# Designing a minibinder against a Paenibacillus O-glycosyl hydrolase

Our target was an O-glycosyl hydrolase from Paenibacillus, possibly just one domain of it.

Target sequence: MAAGGTTYEADKDTTLVNSVVQSTYLDNNPIQYVDFTAMSDASIQWNSIFCALAGTKNVKFKYALERGTRSLDVYVNGTKVTSDAAFNATGSWGIWGEKTIQIPMSNGINTLKLVTTGTEGPNLKSIHVSAQ

Starting minibinder: VRRESIRADAAEVRAAARDAARRTRDALDPQAVLKAVRRAAQRRLNELRPGTTITRSRLVIGRDGRYEFTLSVTYPDPGGKLVEAYTIRFEVR

Backbone model:
């Protein structure tokens, strides 16, 4: 039950502002992700996150960040639910780590948007949304 | 933007992108190489055609070790949502 959930790729059914879809093909293993290109007001929005029940969800971000800490604001259905979620370095742009935060969501289709707030943010590969 | 101007822009941007790839290929992981290449290309675009952006970029590393890059470039339409687009492709070994 807690192991279920749905993965939403950053490059599928998303709306991008000041962000670039990038991909690398290494030995037929594609890695697709989004790179924010502005320190503020760059964003990615997943448009169709489905929740069978309203409630707080575990949202696990798969990301890369070479060094430091970068932050993103989080919006659900147009309302800010988290300010300055912190993403710590993974050590290299080629190393993908994970961060989980708890995010309230509605029954049915939700949007989730991440917005840069003074840093260019991490590179984002996907989110995984599961029941708390 | 006329076709001849687009071809001249593409050549300039490709040269800047290829130079960045050559400088970084042996020093950085592929994602970092692609980031450096996109940034170099975007910097040249800003000089040639302000407002023009790279909206997608791709790196394929072939079995022979050849790096193949594809950069998708868009021009904003001043009066609307329709944009012109072109692609820059190049390889480095």
């Amino acid at each position: 039950m807690a192991a279920g959930g749905t993965t939403y790729e950053a490059d599928k059914d998303t709306t991008l502002v000041n962000s670039v879809v990038q991909s690398t093909y290494l030995d037929n293993n594609p890695i697709q992700y989004v790179d924010f290109t502005a320190m503020s007001d760059a964003s990615i929005q997943w448009n169709s996150i489905f929740c069978a029940l309203a409630g707080t969800k575990n949202v696990k971000f798969k990301y890369a960040l070479e060094r430091g800490t970068r932050s993103l604001d989080v919006y659900v259905n147009g309302t800010k639910v988290t300010s300055d979620a912190a993403f710590n370095a993974t050590g290299s742009w080629g190393i993908w780590g994970e961060k989980t935060i708890q995010i309230p969501m509605s029954n049915g289709i939700n949007t989730l948007k991440l917005v840069t707030t003074g840093t260019e943010g991490p590179n984002l590969k996907s989110i995984h949304v599961s029941a708390q | 933007v006329r076709r001849e101007s687009i071809r001249a822009d593409a050549a300039e941007v490709r040269a800047a992108a290829r130079d960045a790839a050559r400088r970084t290929r042996d020093a950085l992981d592929p994602q970092a190489v692609l980031k450096a290449v996109r940034r170099a290309a975007q910097r040249r675009l800003n000089e040639l055609r302000p407002g023009t952006t790279i909206t997608r970029s791709r790196l394929v590393i072939g079995r022979d070790g050849r790096y193949e890059f594809t950069l998708s470039v868009t021009y904003p339409d001043p009066g609307g949502k329709l944009v012109e687009a072109y692609t820059i492709r190049f390889e480095v070994r």

Nothing was measured at the bench: every structure and every effect on binding is a model's prediction.

## Round 1: S57L/R58L

We began on the binder's first strand, where Ser57 made backbone hydrogen bonds with target Val21 and Ser23, and Arg58 rested on target Tyr25. As a result of S57L/R58L, predicted affinity decreased, and we kept the starting design as the parent. The variant had no reliable pose. Leucine may have crowded the paired strands, though either mutation could be responsible.

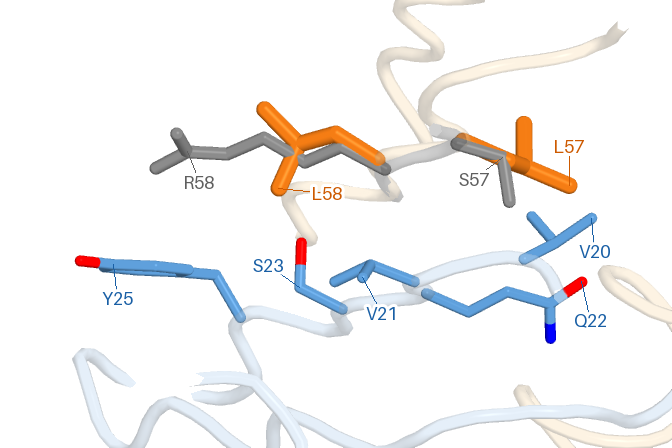
S57L/R58L overlaid on the parent's pose near target Val21, Ser23 and Tyr25, with old side chains gray, new ones orange and target residues blue. The close-ups each come from a single predicted structure, whose polar contacts are dashed; only those that persist from model to model count as bonds in the text.

## Round 2: R39H/V60I

Arg39, on the binder's second helix, formed a salt bridge with target Glu120, while binder Val60 lay against target Tyr25. After R39H/V60I, the binder showed a loss in predicted affinity relative to the parent. The model could not place it confidently. Histidine is short and mostly neutral, so a broken salt bridge is plausible, but the isoleucine may have contributed.

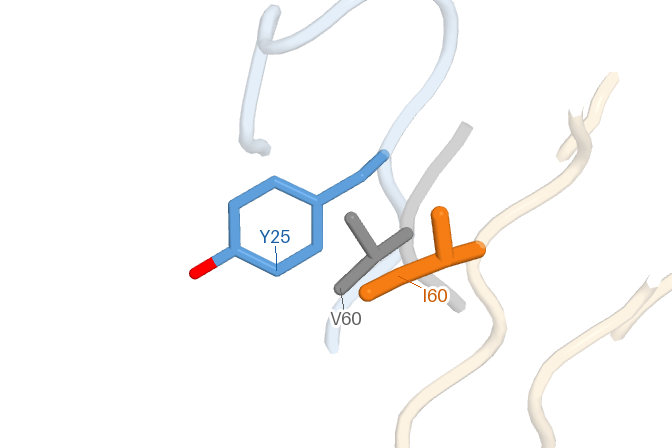
V60I beside target Tyr25.

## Round 3: L34D

On the same helix, binder Leu34 packed against target Gln22. Incorporating L34D sharply reduced predicted affinity. No convincing pose emerged, probably because a snug hydrophobic contact had been traded for a charge that is costly to bury.

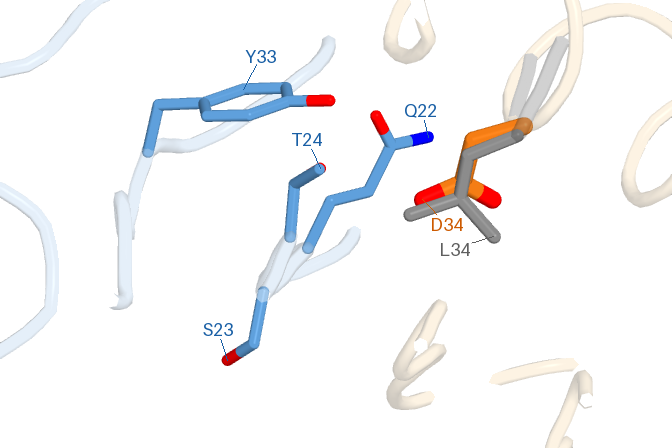
L34D with target Gln22, Ser23, Thr24 and Tyr33.

## Round 4: E68R

This mutation reversed the charge of Glu68, on the binder's second strand, which had no persistent contact with the target. Under E68R, computed affinity moved downward. The arginine made no lasting contact either, so the interface doesn't explain the loss.

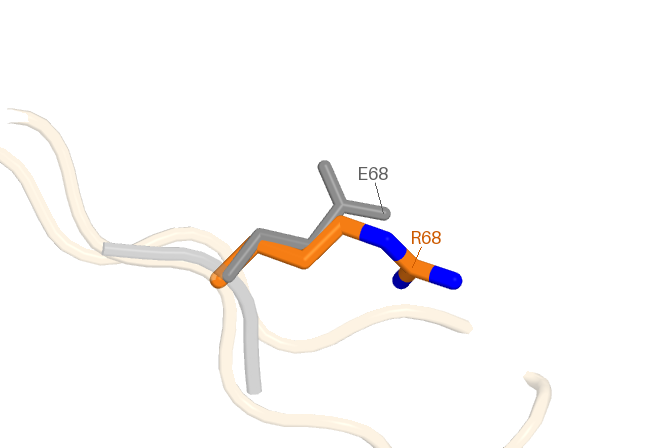
E68R, with no target residue close enough to draw.

## Round 5: R38Q

Back on the second helix, Arg38 packed on target Val20, hydrogen-bonded to Gln22 and formed a salt bridge with Asp35. For the R38Q variant, binding was expected to be much stronger than the parent's, and it became the new parent.

Gln38 kept the Val20 packing and hydrogen-bonded to both Gln22 and Asp35, although binder Leu59 lost touch with target Thr24. Why would giving up a salt bridge help? Perhaps a shorter, neutral side chain fitted more comfortably between the binder's positively charged Lys35 and Arg39.

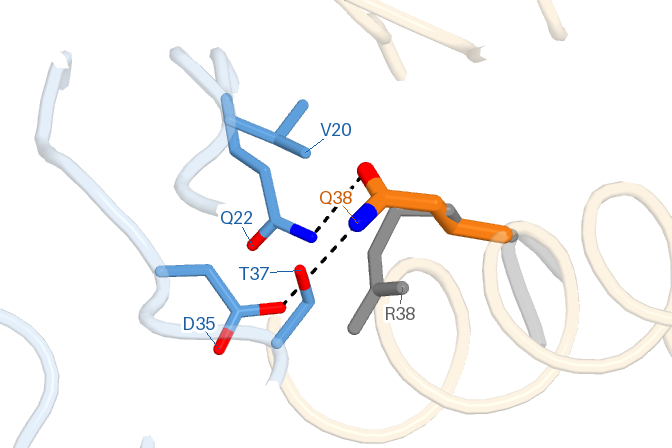
R38Q among target Val20, Gln22, Asp35 and Thr37.

## Round 6: D29L/Q31L

In this parent, the binder's loop residue Asp29 touched target Trp93 and hydrogen-bonded to the Gly94 backbone. Binder Gln31 hydrogen-bonded to target Thr24 and packed against it, Tyr33 and Trp93. Against the target, the D29L/Q31L variant was predicted to perform far worse than the parent. Its pose was uncertain. Leucine side chains cannot make either hydrogen bond, though we can't say which mutation mattered more.

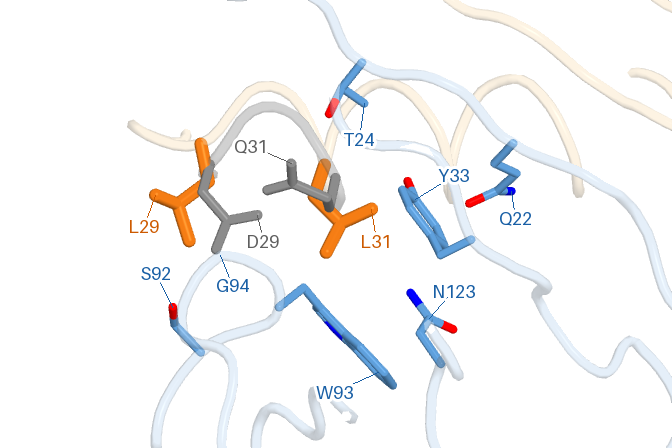
D29L/Q31L overlaid on the parent's pose near target Thr24, Tyr33, Trp93 and Gly94.

## Round 7: S57N

Here binder Ser57, whose backbone paired with target Val21 and Ser23, was changed alone. As a result of S57N, predicted affinity fell steeply. The model found no dependable pose. Together with the earlier leucine, this suggests there was little room beyond a serine, even for a polar group.

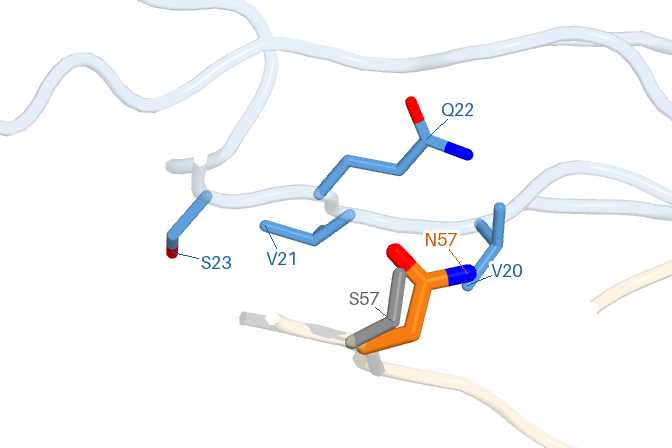
S57N alongside target Val20 through Ser23.

## Round 8: A32Y/K35W

Binder Ala32 and Lys35 both leaned on target Trp93, and the lysine also made a salt bridge with target Asp35 and a hydrogen bond to Asn123. After A32Y/K35W, the binder showed a large loss in modelled affinity. It no longer docked confidently. Two big rings may have crowded Trp93, and the lysine's charge was gone too.

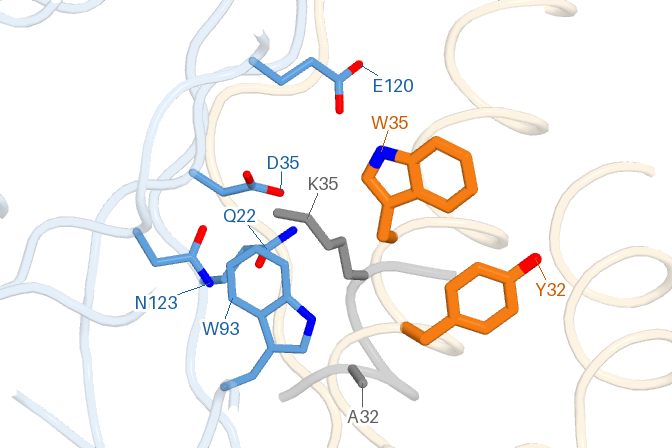
A32Y/K35W near target Asp35, Trp93 and Asn123.

## Round 9: I61A/T87E

Ile61, on the binder's first strand, made a backbone hydrogen bond with target Tyr25 and packed on Leu26. Thr87, on its third strand, had no regular target contact. Incorporating I61A/T87E greatly boosted predicted affinity, so both mutations joined R38Q in the parent.

Ala61 kept both contacts, and Glu87 gained none. Meanwhile, binder Arg39 added a salt bridge to target Asp35, a hydrogen bond to the Phe36 backbone and packing on Thr37, as binder Gln38 lost its hydrogen bonds. The binder may have settled slightly differently, but neither mutation can take the credit alone.

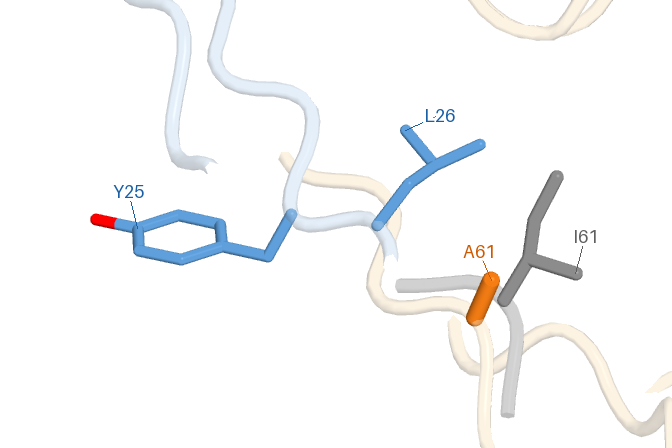
I61A beside target Tyr25 and Leu26.

## Round 10: L34F

We returned to binder Leu34, still packed against target Gln22. Under L34F, computed affinity moved far downward. No trustworthy pose remained. With both aspartate and phenylalanine faring badly, the site seemed to need leucine's size and shape as well as its hydrophobicity.

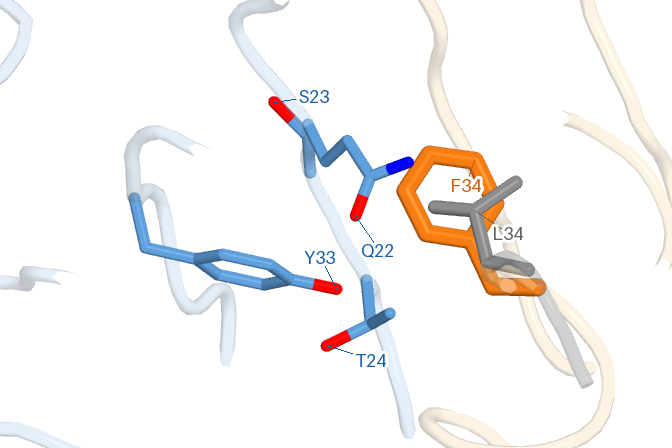
L34F overlaid on the parent's pose near target Gln22, Thr24 and Tyr33.

## Round 11: Q31W

This mutation put a large ring at binder Gln31, which sat among target Thr24, Tyr33 and Trp93. For the Q31W variant, binding was expected to be much weaker than the parent's.

The tryptophan retained those contacts, including the Thr24 hydrogen bond, and also reached target Leu26 and Gly94. But binder Ala32 came off Trp93, and binder Asp29 approached the like-charged target Glu66. The added bulk probably displaced the helix, so touching more did not mean fitting better.

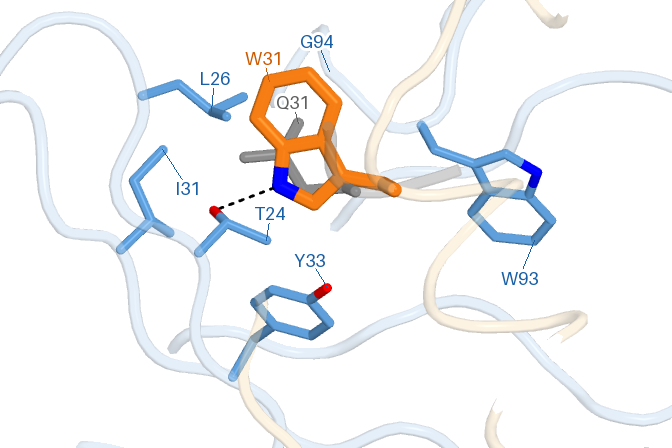
Q31W among target Thr24, Leu26, Tyr33, Trp93 and Gly94.

## Round 12: R56L

On the binder's first strand, Arg56 lay against target Val21. Against the target, the R56L variant was predicted to perform much worse than the parent. The model could not settle on a pose. Leucine would seem a natural partner for valine, and that contact doesn't explain the result.

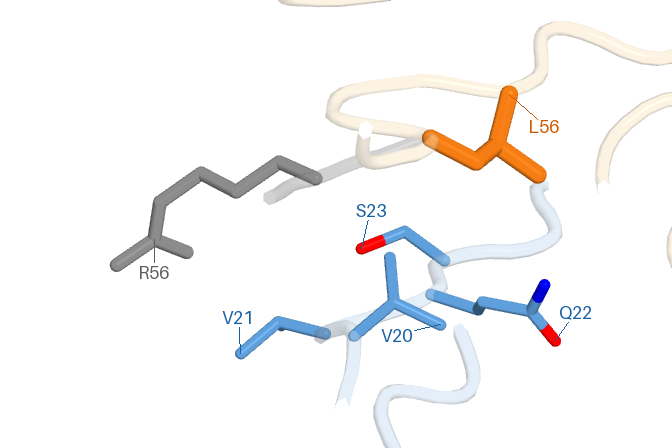
R56L overlaid on the parent's pose near target Val20 through Ser23.

## Round 13: R56H/A61Q

Binder Arg56, against target Val21, now changed together with Ala61, which contacted target Tyr25 and Leu26. As a result of R56H/A61Q, predicted affinity roughly held, and we stayed with the parent.

His56 packed along target Val21, Gln22 and Ser23 and hydrogen-bonded to Ser23. Gln61 kept its backbone bond but left Leu26, and binder Gln31 lost target Thr24 and Tyr33. Gains and losses may have cancelled. Considering the leucine result, position 56 perhaps preferred a polar side chain.

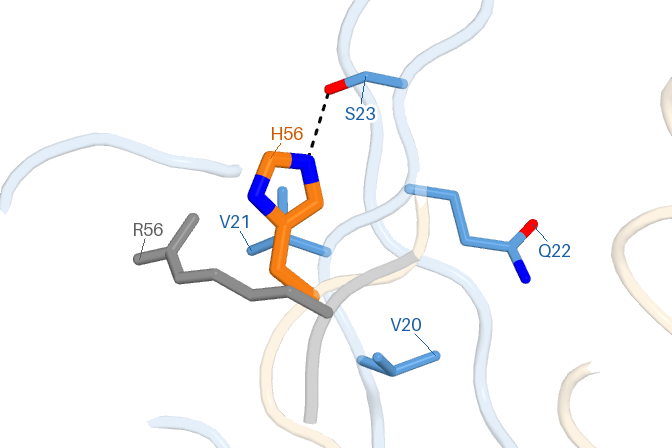
R56H alongside target Val20 through Ser23.

## Round 14: R39K

By now, binder Arg39 bridged target Asp35 and Glu120, hydrogen-bonded to the Phe36 backbone and packed on Thr37. After R39K, the binder showed a loss in predicted affinity. Lysine kept only the Glu120 salt bridge. Charge alone was apparently insufficient, since arginine's broad guanidinium group can serve several partners at once.

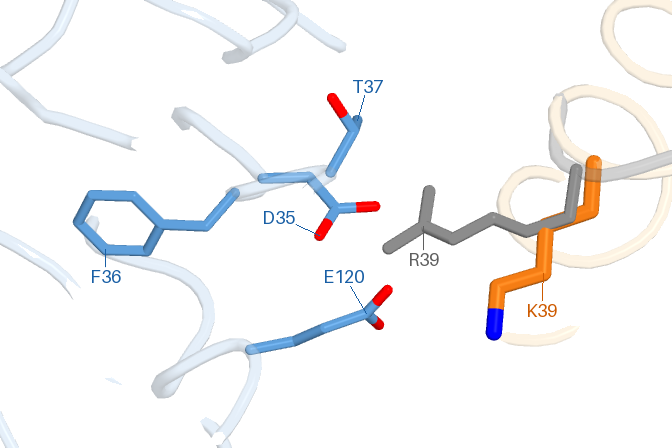
R39K with target Asp35, Phe36, Thr37 and Glu120.

## Round 15: P30A/Q31H

At the start of the binder's second helix, Pro30 rested on target Leu26, and Gln31 contacted target Thr24, Tyr33 and Trp93. Incorporating P30A/Q31H greatly reduced modelled affinity.

Both replacements kept those contacts, and His31 added target Gly94. However, binder Ala32, Arg39 and Arg58 lost their packing on target Trp93, Thr37 and Tyr25, respectively. A ring at position 31 may again have shifted the helix, or the loss of proline may have loosened it.

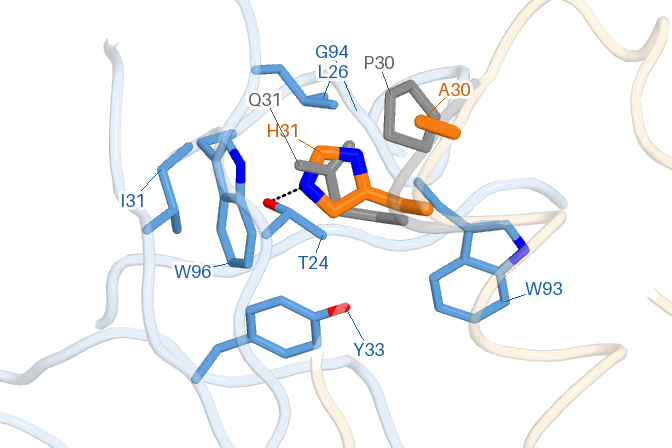
P30A/Q31H near target Thr24, Leu26, Tyr33, Trp93 and Gly94.

## Round 16: R39H

This time histidine was the only change, replacing binder Arg39 and its links to target Asp35, Phe36, Thr37 and Glu120. Under R39H, predicted affinity moved steeply downward. His39 only grazed the two acids, and binder Pro30 slid from target Leu26 to Thr24. Histidine likely lacked both the reach and the charge to anchor the helix.

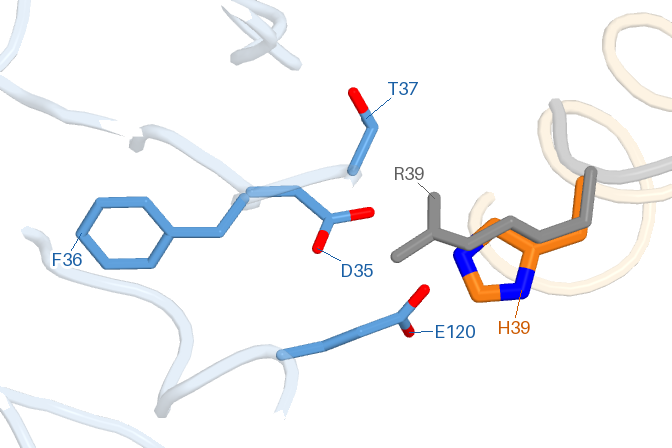
R39H with target Asp35, Phe36, Thr37 and Glu120.

## Round 17: P30A/Q38A

These mutations trimmed binder Pro30, on target Leu26, and binder Gln38, on target Val20. For the P30A/Q38A variant, binding was expected to be far weaker than the parent's.

Ala30 touched target Thr24 and Leu26, but Ala38 left Val20 and only brushed Gln22. Binder Ser57 also lost a hydrogen bond it had been making to Gln22. Alanine may have been too short at position 38, although the proline's removal could share the blame.

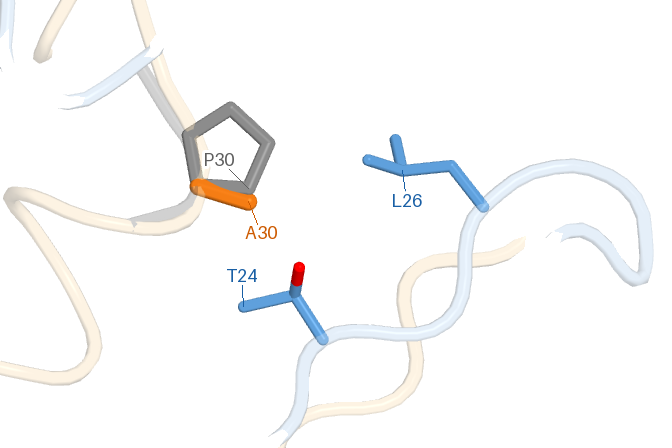
P30A beside target Thr24 and Leu26.

## Round 18: R39H/T55V

Binder Arg39, spanning target Asp35 and Glu120, was mutated along with Thr55, whose backbone paired with target Val21. Against the target, the R39H/T55V variant was predicted to perform far worse than the parent.

His39 made no sustained contact, Val55 merely skimmed target Val20 and Val21, and binder Ser57 again lost its bond to target Gln22. R39H alone had already been very costly, so the valine's share is unclear.

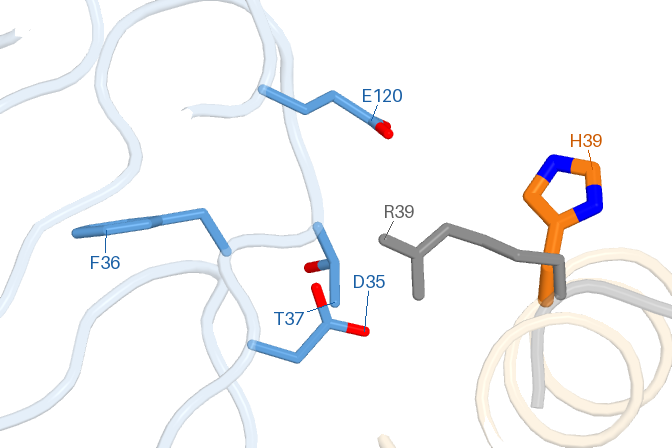
R39H near target Asp35, Phe36, Thr37 and Glu120.

## What this target wants

The best design was the round 9 parent, carrying R38Q/I61A/T87E. It had a confidently modelled interface and was predicted to bind far better than the starting design.

Final sequence: VRRESIRADAAEVRAAARDAARRTRDALDPQAVLKAVQRAAQRRLNELRPGTTITRSRLVAGRDGRYEFTLSVTYPDPGGKLVEAYEIRFEVR

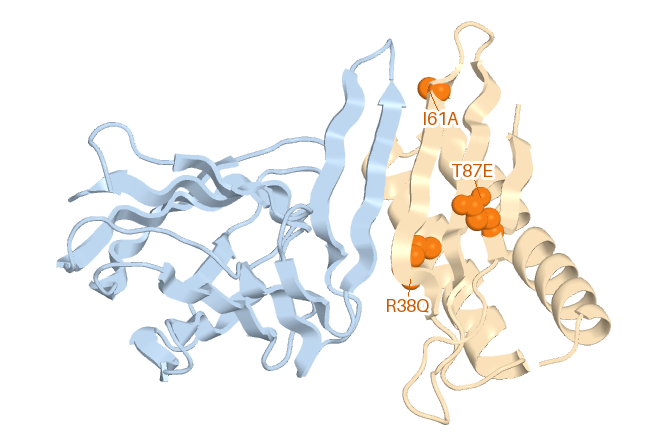
The final complex, with the target pale blue, the binder pale orange and side chains that differ from the start as orange spheres.

So what did the predictions favor? First, a binder strand, residues 55 to 61, paired backbone to backbone with target Val21, Ser23 and Tyr25. They favored a small serine at 57 and apparently a polar residue at 56, with Arg58 and Val60 covering target Tyr25. Alanine sufficed at 61, though its benefit was never separated from that of Glu87.

Second, they favored a closely fitted helix. On the binder, that meant Pro30 against target Leu26, a slim, polar Gln31 at target Thr24, a small Ala32 against target Trp93 and an aliphatic Leu34 against target Gln22. Glutamine beat arginine at 38, beside target Val20. Lys35 and Arg39 answered the target's acidic Asp35 and Glu120, and neither lysine nor histidine could stand in at 39.

The changes to avoid, by these predictions, were bulky rings along that helix face, a negative charge at 34, larger side chains at 57 and leucine at 56. Even away from the interface, reversing the charge of binder Glu68 carried a predicted cost.